User: Which surface of the DUF771 domain-containing protein from Bacillaceae does this minibinder cover?

Target: MSKVWWSMQDLKERTGYSEDWLKENILLHPRYRQMLDLENGGFVYYPERKGERWCFIASQMEEFLQKHFRDIFTKKGDTHANQKPLVR

Starting binder: MTLRQQVRSLLRMARGMEDPEDQRITRMVIRRLLRKMSDPEVQRVGRQILRVLARHAREQANQ

Computed backbone of the complex, before any changes:
């Protein structure tokens, strides 16, 4: 039923942010990079070679976005339109 | 979590996958993680498991 892996395009569609924004503020950000990397027990595959794509375990990426909503999406200076994740 | 535990978790996930693209991505990720392991026996066994999974996926796609 549900997709297991998200591509970068999937992540862009679900968050409403550009690839560059997502990389700068989440994927390569010092706060999150180490915990997200599959090599360290995370759920994001970081491309290592030319032509490789980003891959995200969908369920864990969604949970991460919901859990870290305030820290990620309330940082100032962002002029890109935000999509609000559902947070409980 | 160790690389071996990550690979085991991904293999467990692979058992439940129906989407051929998800299966392909999972095998690619496992292969990349195996290259980072230091134990050559674990790498060899892991690659053999990947070949079995790829064969199974091809057989399912032909039905």
């Amino acid at each position: 039923m549900s997709k297991v892996w998200w591509s970068m395009q999937d992540l862009k569609e679900r968050t409403g942010y550009s690839e560059d924004w997502l990389k700068e503020n989440i994927l390569l950000h010092p706060r999150y990079r180490q915990m997200l990397d599959l090599e360290n027990g995370g759920f994001v595959y970081y491309p290592e070679r030319k032509g490789e794509r980003w891959c995200f375990i969908a369920s864990q990426m969604e949970e991460f976005l919901q859990k870290h909503f305030r820290d990620i999406f309330t940082k100032k200076g962002d002029t890109h339109a935000n999509q609000k994740p559902l947070v409980r | 979590m160790t690389l071996r535990q990550q690979v085991r978790s991904l293999l467990r996930m692979a058992r439940g996958m129906e989407d051929p693209e998800d299966q392909r991505i999972t095998r690619m990720v496992i292969r990349r993680l195996l290259r980072k392991m230091s134990d050559p026996e674990v790498q060899r066994v892991g690659r053999q498991i990947l070949r079995v999974l790829a064969r199974h996926a091809r057989e399912q796609a032909n039905q």

Advisor: Its first two helices cover a largely hydrophobic patch around target Val4, Trp5, Tyr45 and Cys55, bordered by charged Glu39, Glu48, Arg49 and Glu52. Every structure and effect on binding described here comes from calculation rather than experiment. Each mutant is built on and compared with the template, the best design so far.

User: What do D22L, I25M and L33F do?

Advisor: Binder Asp22 hydrogen-bonds to the backbone of target Val4 and Trp5, Ile25 rests on target Trp5 and Cys55, and Leu33 meets target Glu39. Predicted affinity falls sharply, and no reliable complex emerges. Leucine cannot make aspartate's hydrogen bonds, a plausible cause, though the other changes may contribute.

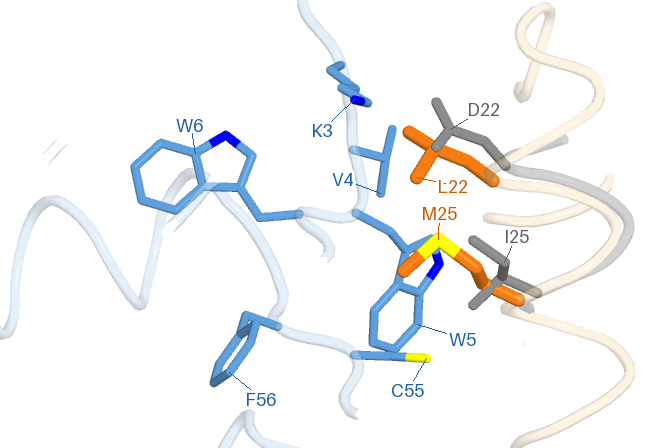
D22L and I25M overlaid on the template near target Val4, Trp5 and Cys55, with old side chains gray, new ones orange and target residues blue. In every panel, a dashed line is a polar contact in that particular model; the text counts only contacts that most of the models share.

User: What about S9N with R32N?

Advisor: Binder Ser9 has no lasting contact, while Arg32 lies on target Tyr45 and pairs with target Glu52, close to target Arg49. Predicted binding is improved, and this mutant becomes the template. Binder Asn32 keeps the Tyr45 packing and adds a hydrogen bond to it. That bond and relief from repulsion by Arg49 probably outweigh the lost salt bridge, although binder Asn9, still without a steady partner, could also matter.

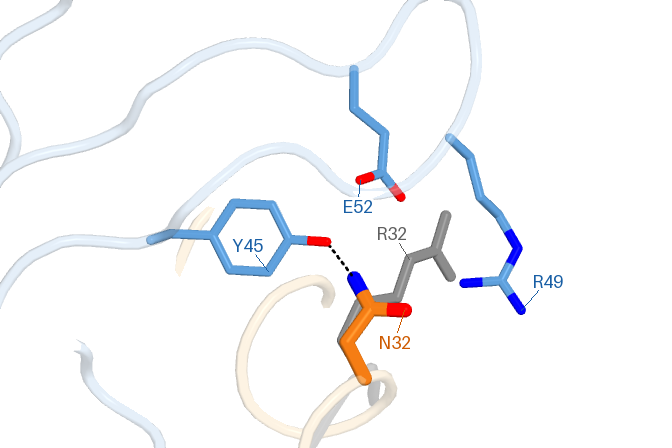
R32N beside target Tyr45, Arg49 and Glu52.

User: And Q6N with L10V?

Advisor: Binder Gln6 hydrogen-bonds to the backbone of target Leu38 and Gly42, and Leu10 leans on target Trp5. The calculation strongly disfavors the pair. Asn6 keeps those bonds, but Val10 only grazes Trp5, and a salt bridge from binder Glu21 to target Arg53 disappears. The shorter side chains may fill the interface less well.

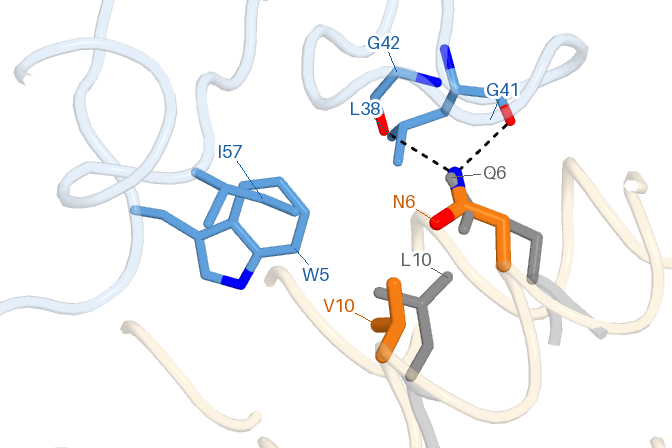
Q6N and L10V near target Trp5, Leu38 and Gly42.

User: How do D19E and D22I fare?

Advisor: Binder Asp19, in a loop, brushes target Met1, while Asp22 holds the target backbone at Val4 and Trp5. Predicted binding is greatly reduced, leaving the binder's placement uncertain. Isoleucine, like leucine, offers that backbone no polar partner, which is the likelier explanation.

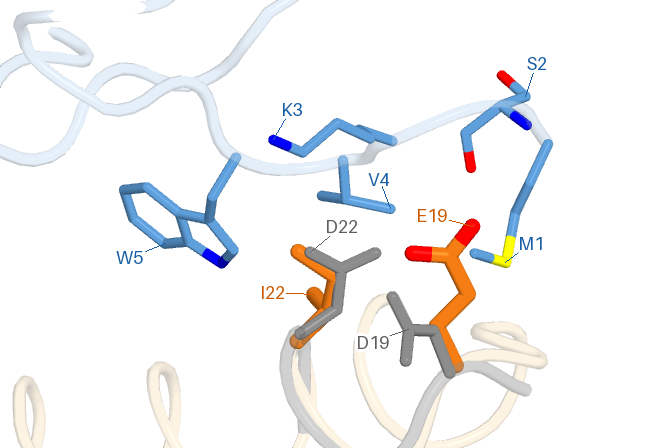
D19E and D22I overlaid on the template near target Met1, Val4 and Trp5.

User: What happens with M13I, N32R and G46A?

Advisor: Binder Met13 touches target Ile57, Asn32 bonds to target Tyr45, and Gly46, in the third helix, has no stable contact. Predicted affinity falls steeply. Arg32 regains the salt bridge to target Glu52 but loses the hydrogen bond, and Ile13 merely skims target Val4. This fits a preference for asparagine at 32, though lost methionine packing may also count.

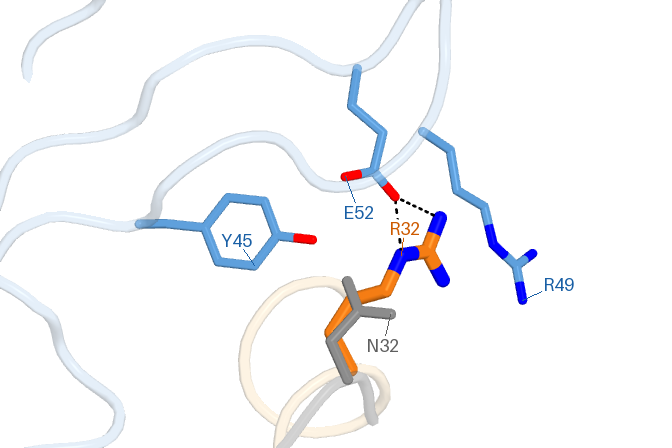
N32R among target Tyr45, Arg49 and Glu52.

User: And L3Y with D22H?

Advisor: Binder Leu3 sits against target Glu39, and Asp22 bonds to the target's Val4 and Trp5 backbone. This mutant is heavily disfavored by the calculation and has no dependable bound arrangement. Histidine is polar but bulkier, so it may not reproduce aspartate's bonding geometry; the tyrosine's share is unknown.

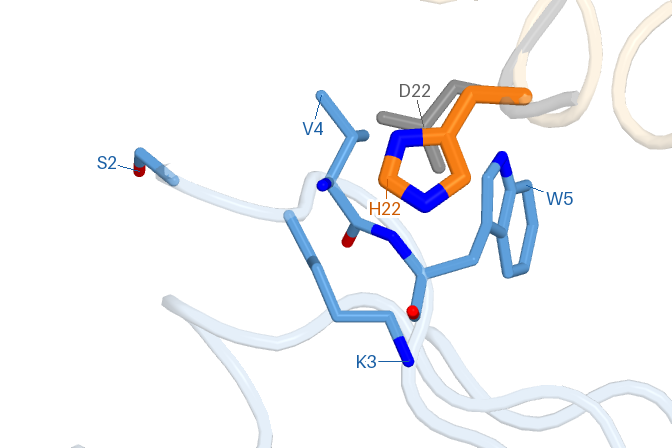
D22H overlaid on the template beside target Lys3, Val4 and Trp5.

User: What do R12A, E18S and I30A do?

Advisor: None of these binder residues touches the target consistently. Predicted binding is reduced. Binder Asn32 gains a hydrogen bond to target Glu52, but binder Glu21 loses target Arg53, and binder Asp22 loses its bond to target Trp5. The effect seems indirect, perhaps through altered packing between the helices.

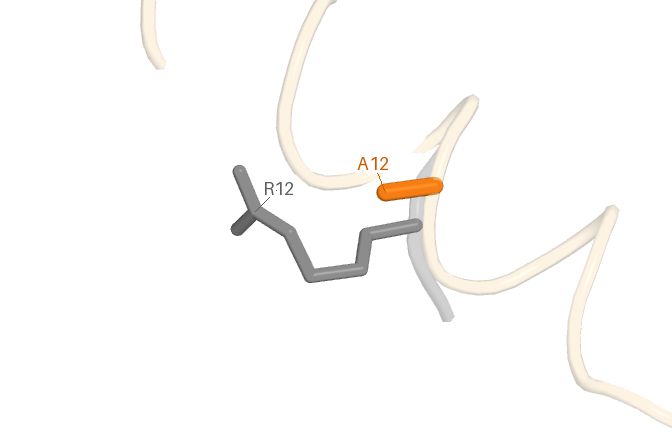
R12A, with no target residue near enough to draw.

User: How about L33V with K36Q?

Advisor: Binder Leu33 and Lys36 both lie against target Glu39, and the lysine forms salt bridges with target Glu39 and Glu48. Predicted affinity falls a long way, and the complex cannot be modelled confidently. Neutral glutamine cannot replace those charge pairs, and valine has less reach, so both changes may hurt.

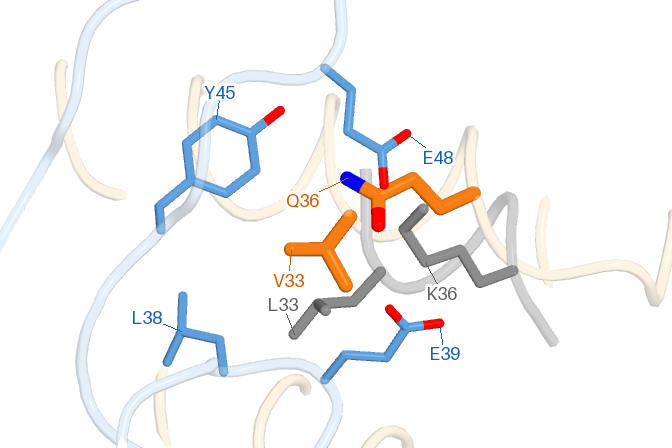
L33V and K36Q near target Leu38, Glu39 and Glu48.

User: What about Q6H, T26L and Q43R?

Advisor: Binder Gln6 bonds to the target backbone at Leu38 and Gly42, Thr26 hydrogen-bonds to target Trp5, and Gln43 has no regular partner. Predicted binding is much reduced, with no trustworthy structure to inspect. Leucine lacks threonine's hydroxyl, and histidine may not match glutamine's bonds.

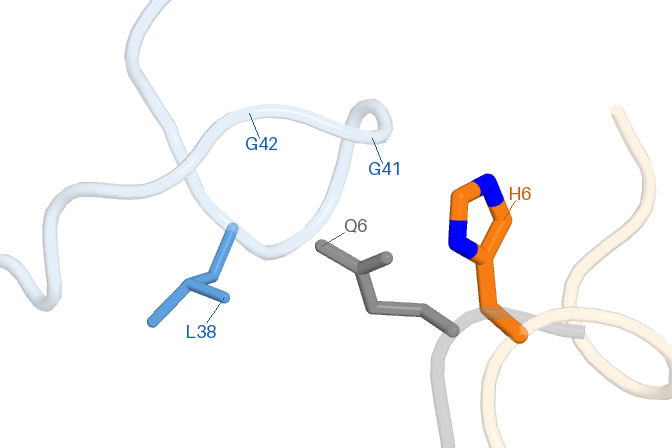
Q6H overlaid on the template by target Leu38, Gly41 and Gly42.

User: And I25F with R35H?

Advisor: Binder Ile25 covers target Trp5 and Cys55, while Arg35 sits near the similarly charged target Arg49. The calculation strongly disfavors this mutant and settles on no clear placement. A rigid phenyl ring may crowd the patch, although the histidine's effect cannot be separated.

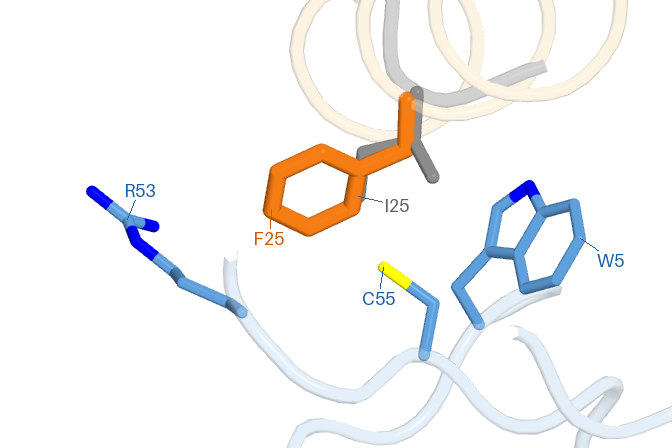
I25F beside target Trp5, Arg53 and Cys55.

User: What follows from L3V, M13Q and I25V?

Advisor: Binder Leu3 contacts target Glu39, Met13 target Ile57, and Ile25 target Trp5 and Cys55. Predicted affinity falls sharply. Both valines keep their partners, but Gln13 makes no lasting contact, and binder Met28 leaves target Tyr45. Thinner hydrophobic coverage is a reasonable explanation.

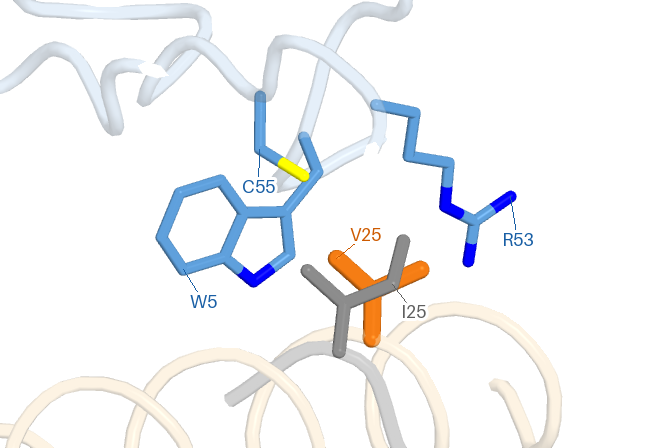
I25V with target Trp5, Arg53 and Cys55.

User: What if I25V comes with N32D?

Advisor: Binder Ile25 again starts on target Trp5 and Cys55, with Asn32 bonded to target Tyr45. Predicted binding is reduced. Val25 retains its contacts, while Asp32 loses the hydrogen bond and brings negative charge near target Glu48. With target charges of both signs nearby, position 32 may do best neutral, though valine could share the blame.

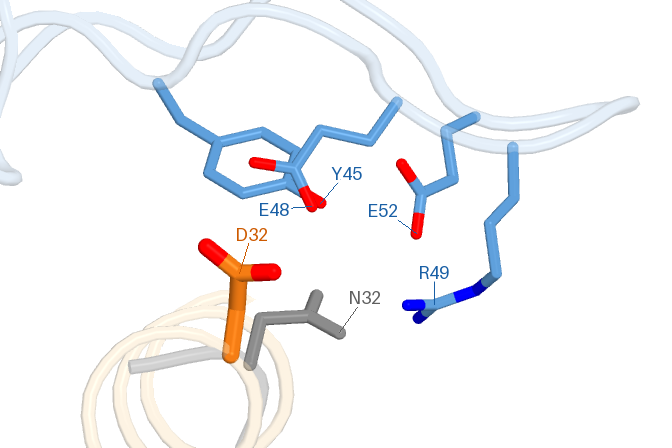
N32D among target Tyr45, Glu48, Arg49 and Glu52.

User: How do V29F, L33E and K36R fare?

Advisor: Binder Val29 nestles against target Trp5 and Tyr45, Leu33 meets target Glu39, and Lys36 pairs with target Glu39 and Glu48. Predicted binding is greatly reduced, and no convincing complex forms. Arginine preserves the charge, so likelier problems are phenylalanine's bulk and a new glutamate facing Glu39.

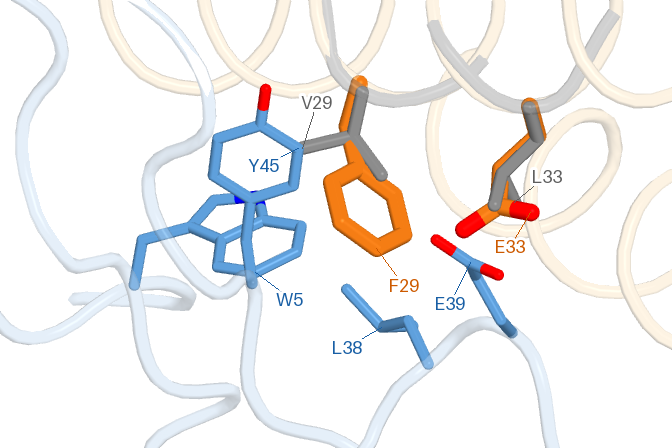
V29F and L33E overlaid on the template near target Trp5, Glu39 and Tyr45.

User: And M28L with V29Y?

Advisor: Binder Met28 and Val29 both touch target Tyr45, and Val29 also touches target Trp5. Predicted affinity falls steeply. The binder shifts: Tyr29 lies on target Trp5 and Leu38, neither new residue holds Tyr45, and binder Gln6 trades its bond with target Leu38 for one with target Gln60. The large ring probably displaces the helix, though the leucine may contribute.

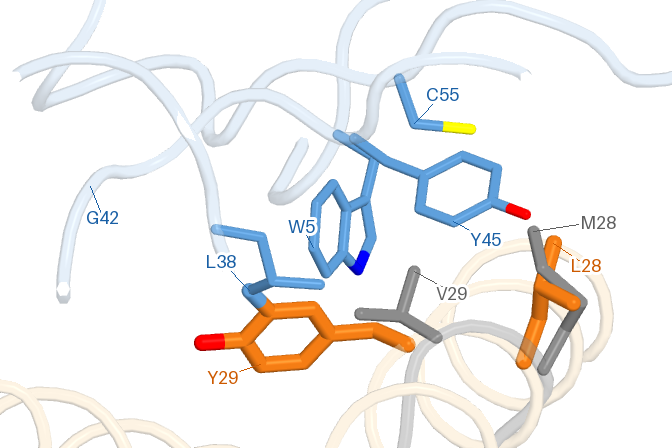
M28L and V29Y near target Trp5, Leu38 and Tyr45.

User: What about G46A, Q48E and N62A?

Advisor: All three sit in the binder's third helix, without persistent target contacts. Predicted affinity rises sharply, making this mutant the template. The new residues also lack steady partners, but binder Gln6 exchanges its backbone bond to target Leu38 for one to Gly41, and reaches target Ile57 and Gln60. Direct contacts at the changed sites do not explain the gain. Alanine favors helices and may steady the fold, but no single change can be credited, and G46A also appears in an earlier disfavored mutant.

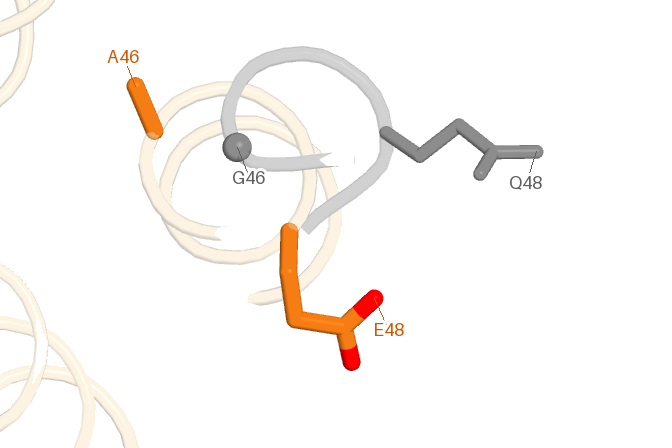
G46A and Q48E, with the old binder overlaid on the new pose and no target residue within drawing range.

User: What do T26Y, V29I and K36Y do?

Advisor: Binder Thr26 bonds to target Trp5, Val29 fits among target Trp5, Leu38 and Tyr45, and Lys36 pairs with target Glu39 and Glu48. The calculation heavily disfavors the combination and leaves its position unresolved. The tyrosines probably add excess bulk while sacrificing a close hydrogen bond and the salt bridges.

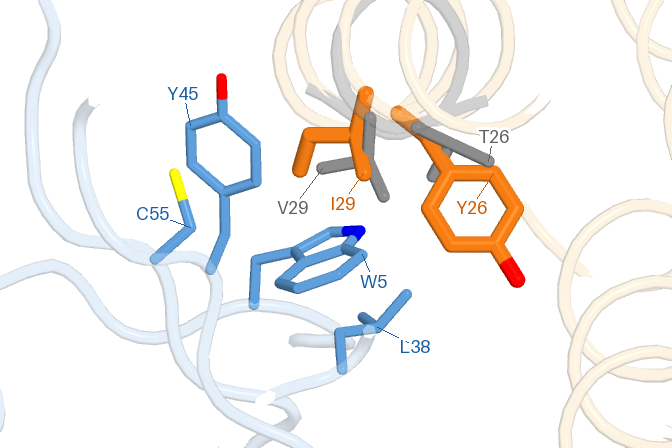
T26Y and V29I overlaid on the template near target Trp5, Leu38 and Tyr45.

User: And E18P, I25E and R35Q?

Advisor: Binder Glu18 grazes target Met1, Ile25 rests on target Trp5 and Cys55, and Arg35 lies near target Arg49. Predicted binding is essentially unchanged, so the template stays. Glu25 keeps the packing and forms a salt bridge with target Arg53, Gln35 hydrogen-bonds to Arg49, and binder Asp19 and Asp22 pair with target Lys3. The cost of drawing charged groups out of water may cancel these gains.

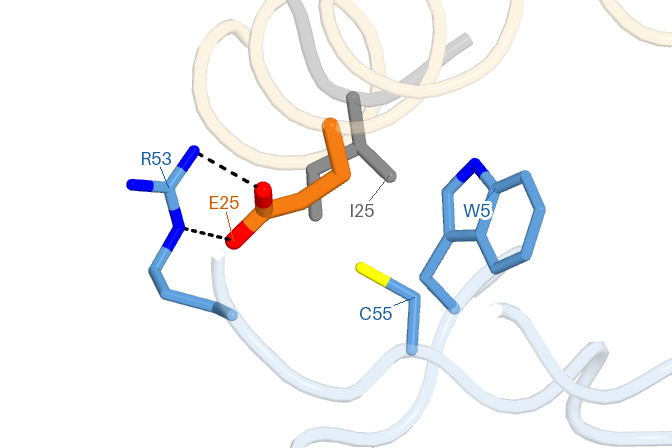
I25E beside target Trp5, Arg53 and Cys55.

User: How about Q6L, N9L and V29I?

Advisor: Binder Gln6 bonds to target Gly41, Gly42 and Gln60, Asn9 brushes that same Gln60, and Val29 contacts target Trp5, Leu38 and Tyr45. Predicted binding is greatly reduced. Neither leucine engages the target steadily, and binder Ile29 and Leu33 lose Leu38. Removing glutamine's hydrogen bonds is a likely cause, possibly compounded by the altered packing.

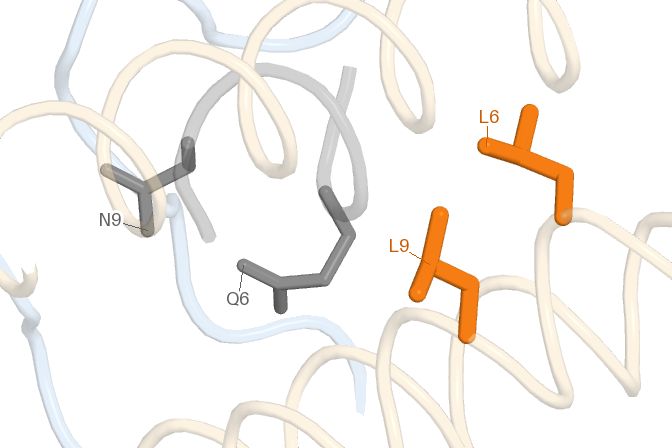
Q6L and N9L, with the old binder overlaid on the new pose and no target residue close enough to show.

User: Which design is best overall, and what does this target want?

Advisor: The best carries S9N, R32N, G46A, Q48E and N62A, and its predicted binding is greatly improved over the start.

Final binder: MTLRQQVRNLLRMARGMEDPEDQRITRMVIRNLLRKMSDPEVQRVAREILRVLARHAREQAAQ

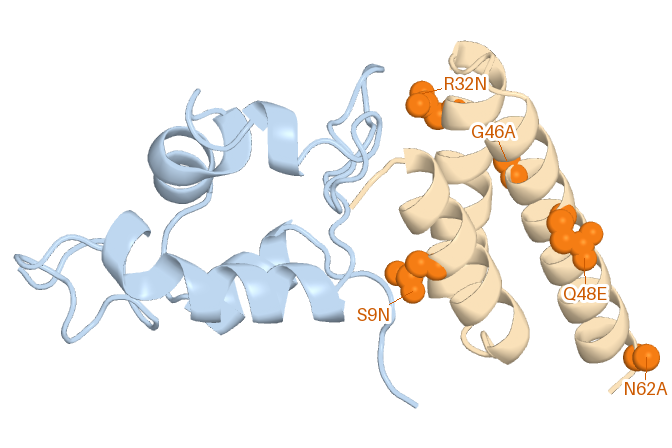
The final complex, with the target pale blue, the binder pale orange and side chains that differ from the start as orange spheres.

The predictions favor hydrophobic cover for target Val4, Trp5, Leu38, Tyr45 and Cys55, supplied by binder Leu10, Met13, Met17, Ile25, Met28, a compact Val29 and Leu33. Around it they favor well-fitted polar groups: binder Gln6 and Asp22 for the target backbone, Thr26 for target Trp5, and positive Lys36 for target Glu39 and Glu48. Neutral Asn32 suits the binder's charged surroundings, resting on target Tyr45 and, in the final model, bonding to target Glu48. The third-helix changes are favored as a group.

The calculation disfavors mutants that replace binder Gln6 or Asp22, shorten Leu10 or Met13, put aromatic rings at 25, 26 or 29, charge position 32, or neutralize 36. Glutamate at 25 is tolerated in the one combination tried. Because every mutant combines changes, these preferences for individual positions remain inferences.